# Mutating a minibinder against a MarR family regulator

A tryptophan sits just past a loop with two consecutive prolines on the target, a bacterial MarR family winged helix-turn-helix transcriptional regulator. Nearby helices contribute several arginines to the same site.

Target sequence: MLDPLRNSTWRLFLTAHTRLIARIEQNLTAAKLPPLEWYDVLFALKEAEGYRLRLSELAERVLLSRSNLTRLVDRLEKAELLRREPCPSDRRGTFAILTETGLTMQQQMWVVYSEGIADYFASHLNDDEVKTLQVIFQRLLGVAD

Starting minibinder, 76 residues: SPDDADTPAGLRFELELALESHLFQYEAELAWAKVQAEDAGLDEVSPEDLAEIWDVYVENVRNAVADYERKLAALQ

Predicted complex (target, then binder):
């Protein structure tokens, strides 16, 4: 049975994530930059080998349904932040490839995103608290020490 | 599963957070579409873009509610 302290901590974790992300979203809007969900796609492509991923792989990395990803990729391509290429080995497969404009956009968004992380999350924590949280999150995610 | 997720109150709390997140995403998409329309010299966002943004939001809300209902039914 979950005790009140652990239950309230769990609810704070969920609420903090939702509300801190919302504040960063507001910062991007104020800077006239794309939504944070666009950043997730651009970043996933930037981290991928050759700046490319199959759409199926991209959907898994950004935790979107295939239909929602397709709609988002359509918008990103219209904005020239990525382009599509047919997969040579699978005529129904499609690669999404980060463009130079998309890389520049990701970098511009990172400036705002990282400032938000600093202001809303990191500045509230001292070094010992950050180290403790890191260990805790690694444990929860099953990452070896 | 998360400890509180197995109660009706916990499931409702998670639904409310998901709905809040989807609303913020919808508002951000609208704000960006207005920036793009302005940059293109348009008076307003195209009806097609507005419909697409709305359809994504509605689908996300429907999925969150369906997930909640599935989990709630599993408690019974």

The binder's first helix ran from target R11 to that tryptophan, W38, while its second faced target R71, R75 and K78. Each variant was made from the best design so far, called the parent. All structures and outcomes here were computed rather than measured.

## P2D+W32F+Q36L

With P2D+W32F+Q36L, predicted binding moved upward. Binder F32 kept the old tryptophan's contacts with target K32, L33, P34 and W38, though not P35, and binder E29 gained packing against W38. Binder L36 grazed target A79, while position 2 stayed free. No single mutation could be credited, and all three entered the new parent.

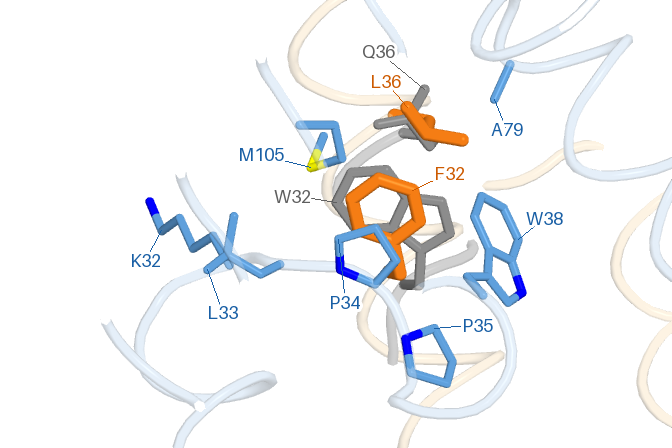
W32F+Q36L near target K32, W38 and A79, with old side chains gray, new ones orange and target residues blue. Each close-up shows one of several predicted models, with close polar atoms joined by dashes; the text follows the consensus of the predictions, so the two can differ.

## A5P

Once A5P was made, the modelled interaction stayed about as strong as the parent's. This binder loop residue traded a faint contact with target N7 for packing against target L2, apparently an even exchange. The parent was kept.

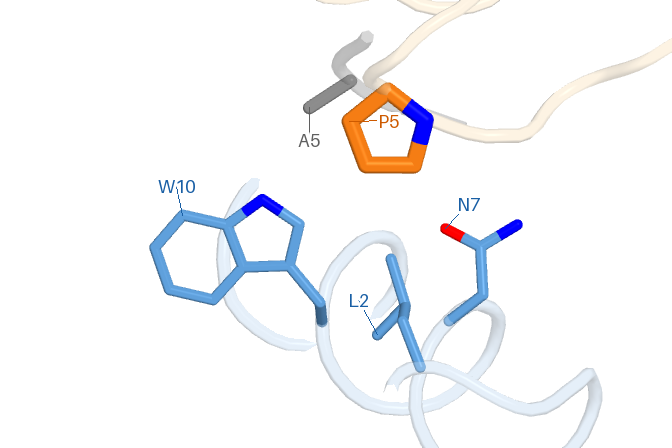
A5P near target L2, N7 and W10.

## E14L+E20A+A28V+A31G

Here E14L+E20A+A28V+A31G lowered predicted binding sharply. Binder V28 reached target E25, but E20A removed a salt bridge to target R19, and position 14 nearly lost target L14. Glycine may also have destabilized the helix.

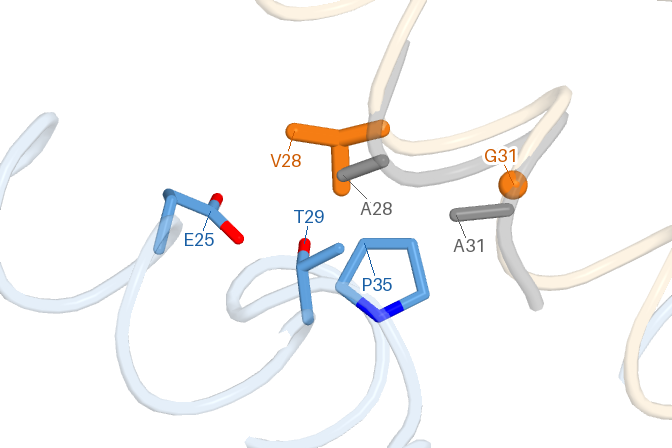
A28V+A31G beside target E25, T29 and P35.

## E14W+E20M+E52K

Against the parent, E14W+E20M+E52K lost heavily on predicted binding. Binder W14 still lay against target L14, and K52 gave up only a marginal contact with target R75. Uncharged methionine could not keep the salt bridge to target R19, a plausible cause.

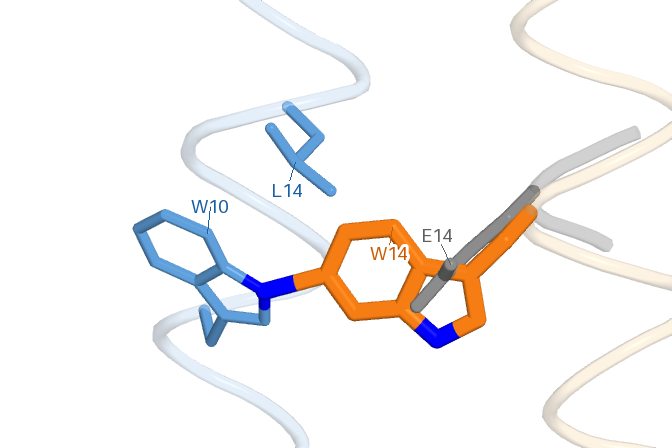
E14W beside target W10 and L14.

## D4Y+F13A+F24W

The complex bearing D4Y+F13A+F24W was predicted to be looser than the parent's. Binder A13 no longer reached target R11, and Y4 lost light contacts with target L2 and N7. The bulkier W24 still met only target A22, while binder E20 lost its packing against target R19.

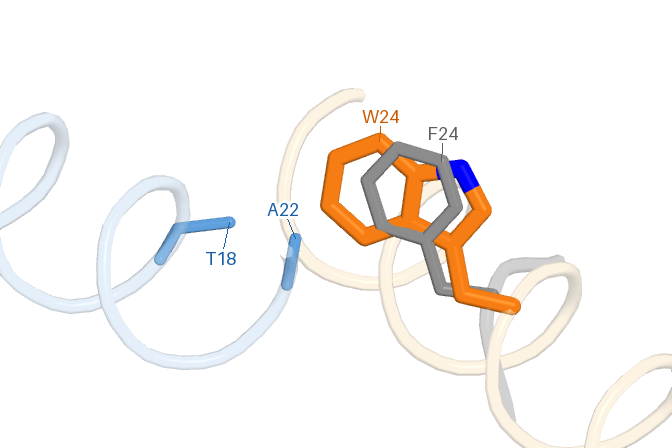
F24W beside target T18 and A22.

## F24T

For F24T, the direction of computed binding was upward. Threonine kept the first helix's contact with target A22 and added target E25. A small, partly polar side chain probably suited this spot beside a glutamate better than an aromatic ring did. This variant became the parent.

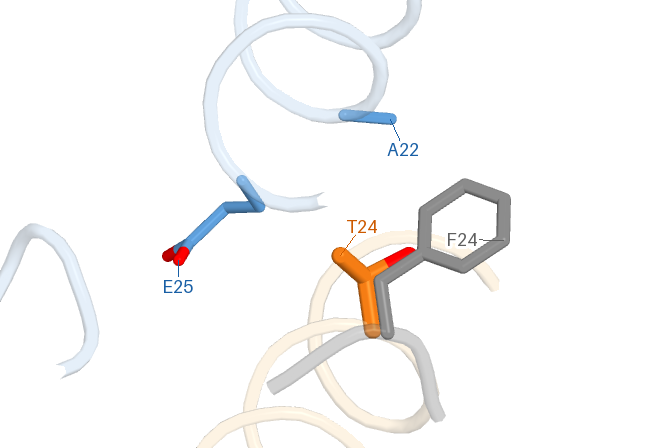
F24T beside target A22 and E25.

## S1Y+F32L+E59D

Once S1Y+F32L+E59D was made, the predicted interaction was severely undermined, and the binder could not be placed reliably. In the parent, F32 had rested against target W38 and the proline loop, and E59 had paired with target R71. Losing the ring or shortening the acid could have mattered.

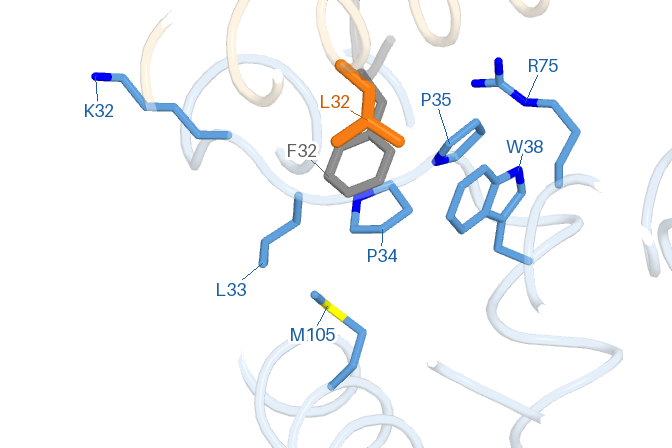
F32L among target K32, L33, P34, P35 and W38.

## D3T+V35L+D49N

Here D3T+V35L+D49N greatly lowered expected binding. Binder D3 had held target R11 through packing, a backbone hydrogen bond and a salt bridge, and threonine kept none of these. D49N exchanged a salt bridge to target K78 for a hydrogen bond to target R75, while L35 still touched target K32. The lost charge pairs offered a likely explanation.

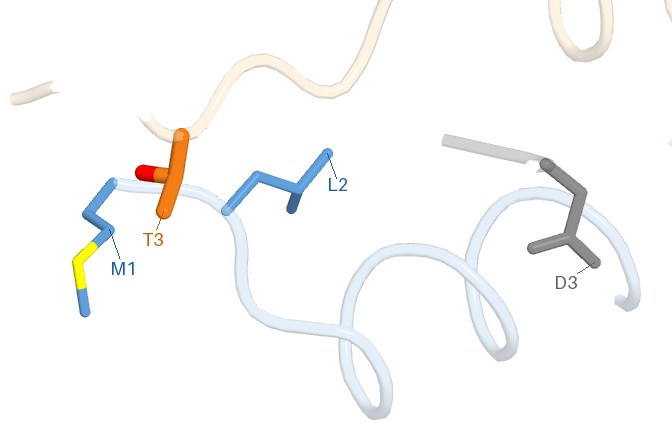
D3T near target M1 and L2, with the old binder laid onto the new pose.

## A5L+E20L+A28D

Against the parent, A5L+E20L+A28D fell far behind on modelled binding. Binder L5 reached target W10, and D28 hydrogen-bonded to target T29. However, that aspartate sat near the like charge of target E25, and binder L20 lost target T18 and R19. New contacts apparently could not offset poorer charge matching.

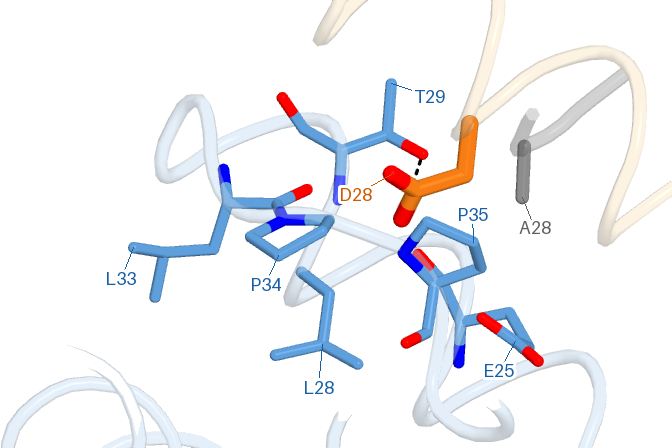
A28D among target E25, T29, P34 and P35.

## E14L+L17N+A31V+E59Y

The complex bearing E14L+L17N+A31V+E59Y was predicted to be far looser, with no dependable arrangement. The parent's L17 had nestled against target L14, T15 and T18, a surface probably ill suited to polar asparagine. E59Y also removed the acid facing target R71.

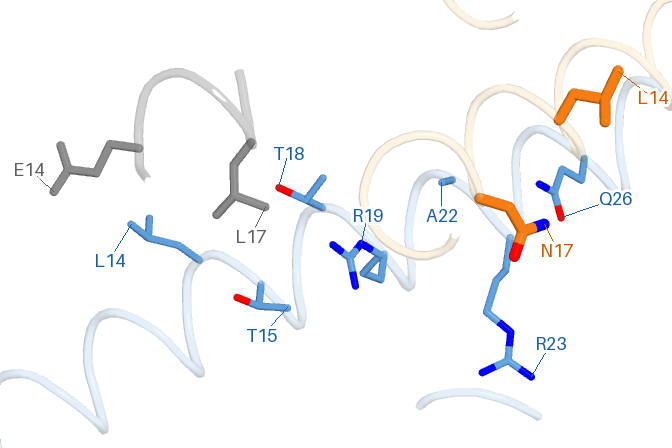
L17N+E14L near target L14, T15 and T18, with the variant laid onto the parent's pose.

## F13K+E14A+E29Q

With F13K+E14A+E29Q, predicted binding went steeply downward, leaving the binder's position uncertain. Binder E29 had hydrogen-bonded to target W38 and formed a salt bridge with target R75, a bridge that neutral glutamine cannot make. Lysine at position 13 may also have repelled target R11.

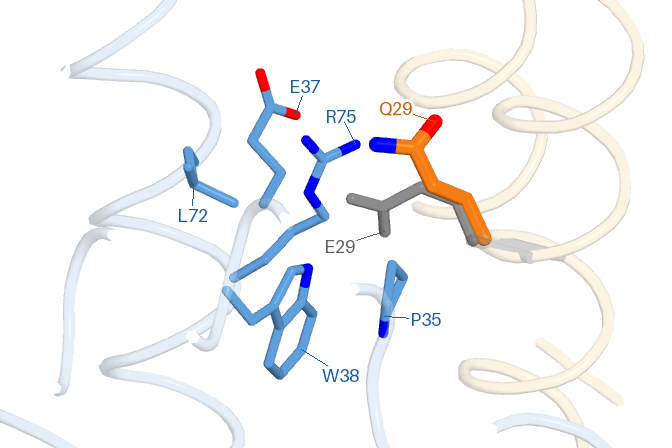
E29Q near target E37, W38 and R75, superimposed on the parent's pose.

## F32K

Once F32K was made, the computed interaction was badly undermined, and no trustworthy pose emerged. This lone mutation isolated the importance of binder position 32. A flexible, charged chain was presumably a poor substitute for a ring against target L33, P34 and W38, especially beside the target's own K32.

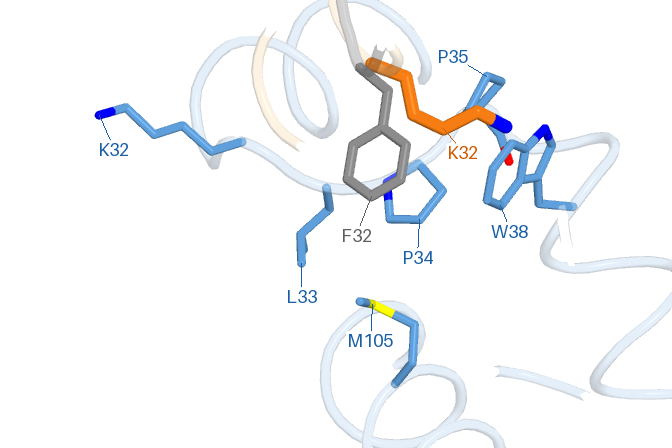
F32K near target K32, L33, P34 and W38, superimposed on the parent's pose.

## A5P+L11V+F32W+L36I

Here A5P+L11V+F32W+L36I lowered predicted binding. Binder W32 added target P35 and M105, but I36 lost faint contacts with target W38 and A79, and binder E29 stopped packing against W38. Binder P5 met target L2, and V11 stayed off the interface. The larger ring may have displaced its neighbors, though its effect was not isolated.

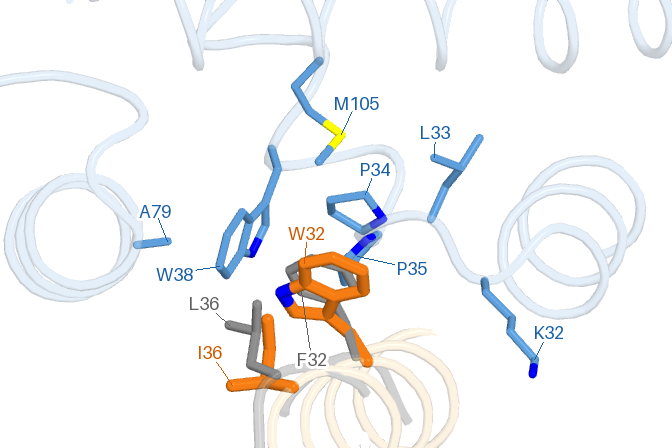
F32W+L36I among target P35, W38, A79 and M105.

## D3S+T24K+E29S+F32Y

Against the parent, D3S+T24K+E29S+F32Y lost by a wide margin on expected binding. Its contacts could not be established, but it lacked the acids that had paired with target R11 and R75, so the tyrosine could not be singled out.

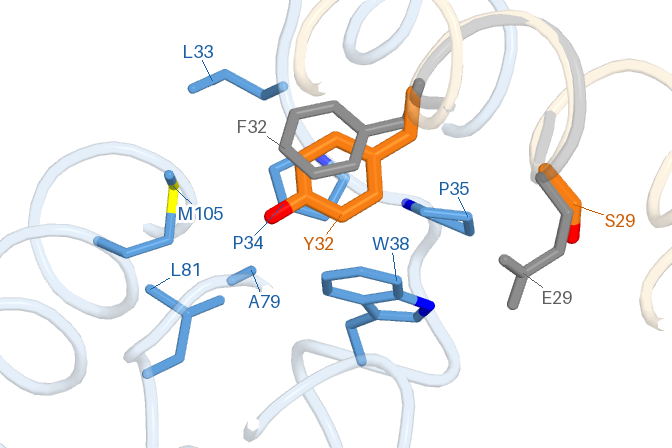
F32Y+E29S near target P34, P35 and W38, overlaid on the parent's pose.

## D3Y+F13D+T24W+F32A

The complex bearing D3Y+F13D+T24W+F32A was computed to be much looser, and its geometry was unresolved. The binder side chains that had gripped target R11 were replaced and the ring beside target W38 was removed, probably weakening both ends of the interface.

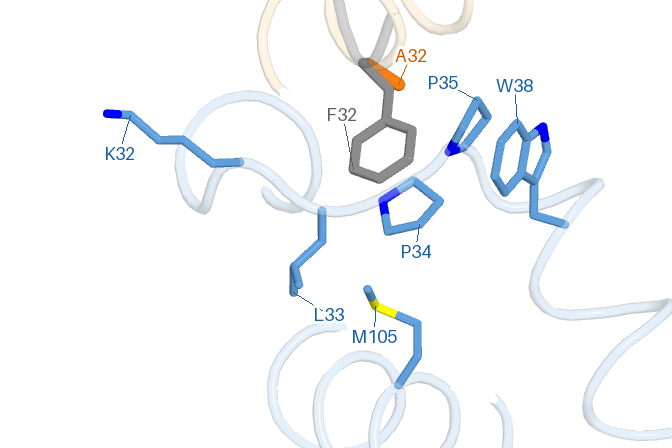
F32A near target L33, P34 and W38, overlaid on the parent's pose.

## A5F+E20P+F32Y+E52R

For A5F+E20P+F32Y+E52R, the direction of predicted binding was sharply downward. Binder Y32 retained the ring's contacts, F5 reached target W10 and L14, and R52 brushed target R75. Proline at position 20, however, lost target T18 and R19 and may have distorted the helix.

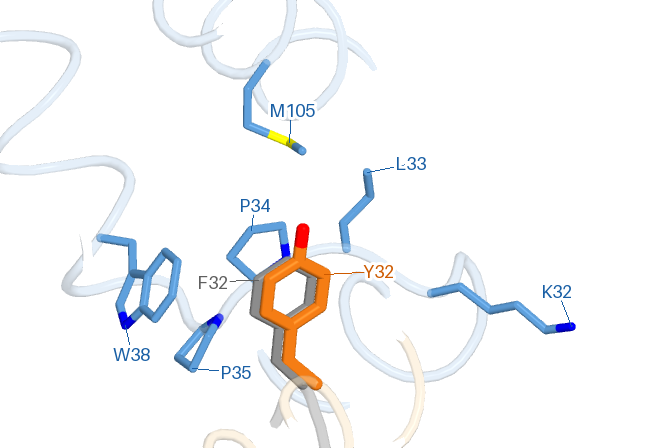
F32Y among target K32, L33, P34, P35 and W38.

## V35R

Once V35R was made, the modelled interaction was greatly weakened. The arginine still lay against target K32 and added a hydrogen bond to its backbone, but binder F32 lost that lysine and binder E20 lost target T18. A long, positive side chain beside a lysine may have disturbed the fit, although these shifts hardly explained so large a drop.

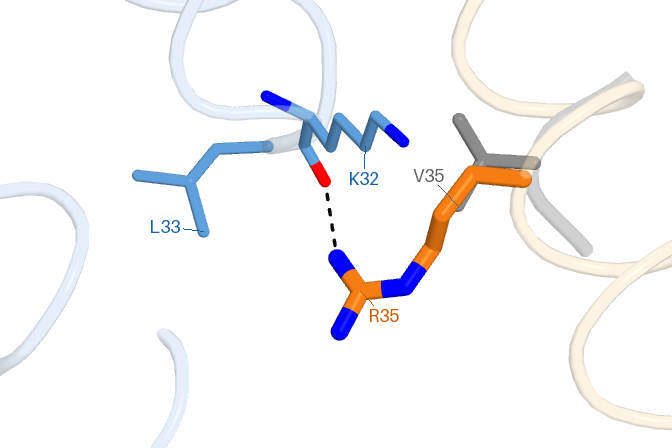
V35R beside target K32 and L33.

## D4G+A5P+A18V+E27K

Here D4G+A5P+A18V+E27K raised predicted binding, and all four mutations were kept. D4G gave up a hydrogen bond to target N7, binder P5 met target L2, and binder A31 settled against target T29. Neither V18 nor K27 steadily touched the target. Since A5P alone had tied in an earlier parent, the contacts left the gain largely unexplained.

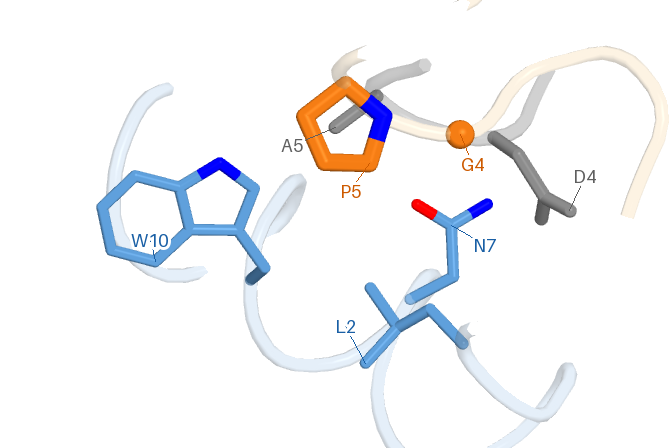
A5P+D4G near target L2, N7 and W10.

## The resulting design

The best design overall carried P2D+D4G+A5P+A18V+F24T+E27K+W32F+Q36L. It was predicted to bind far better than the start, with a confidently modelled interface.

Final sequence: SDDGPDTPAGLRFELELVLESHLTQYKAELAFAKVLAEDAGLDEVSPEDLAEIWDVYVENVRNAVADYERKLAALQ

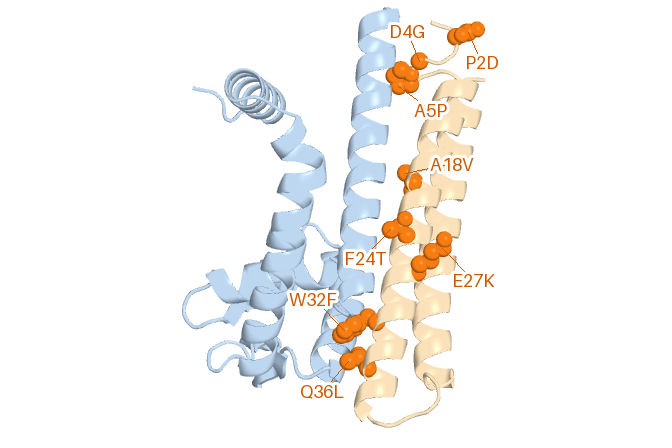
The whole final complex, with the target pale blue, the binder pale orange and side chains that differ from the start as orange spheres.

## What this target wants

The predictions favored acidic binder residues opposite the target's basic ones: D3 with R11, E20 with R19, E29 with R75, D49 with K78 and E59 with R71. Every variant replacing one of these acids fared far worse, though always alongside other mutations. Binder F13 and L17 supplied nonpolar packing along target R11 to T18, with similarly indirect support.

Single mutations gave the clearest guidance. Predicted binding favored small threonine over phenylalanine at binder position 24, phenylalanine over lysine at 32, and compact valine over arginine at 35. Overall, the predictions favored keeping the salt bridges and a phenyl ring beside target W38, while avoiding bulk against target A22 and positive charge next to target K32.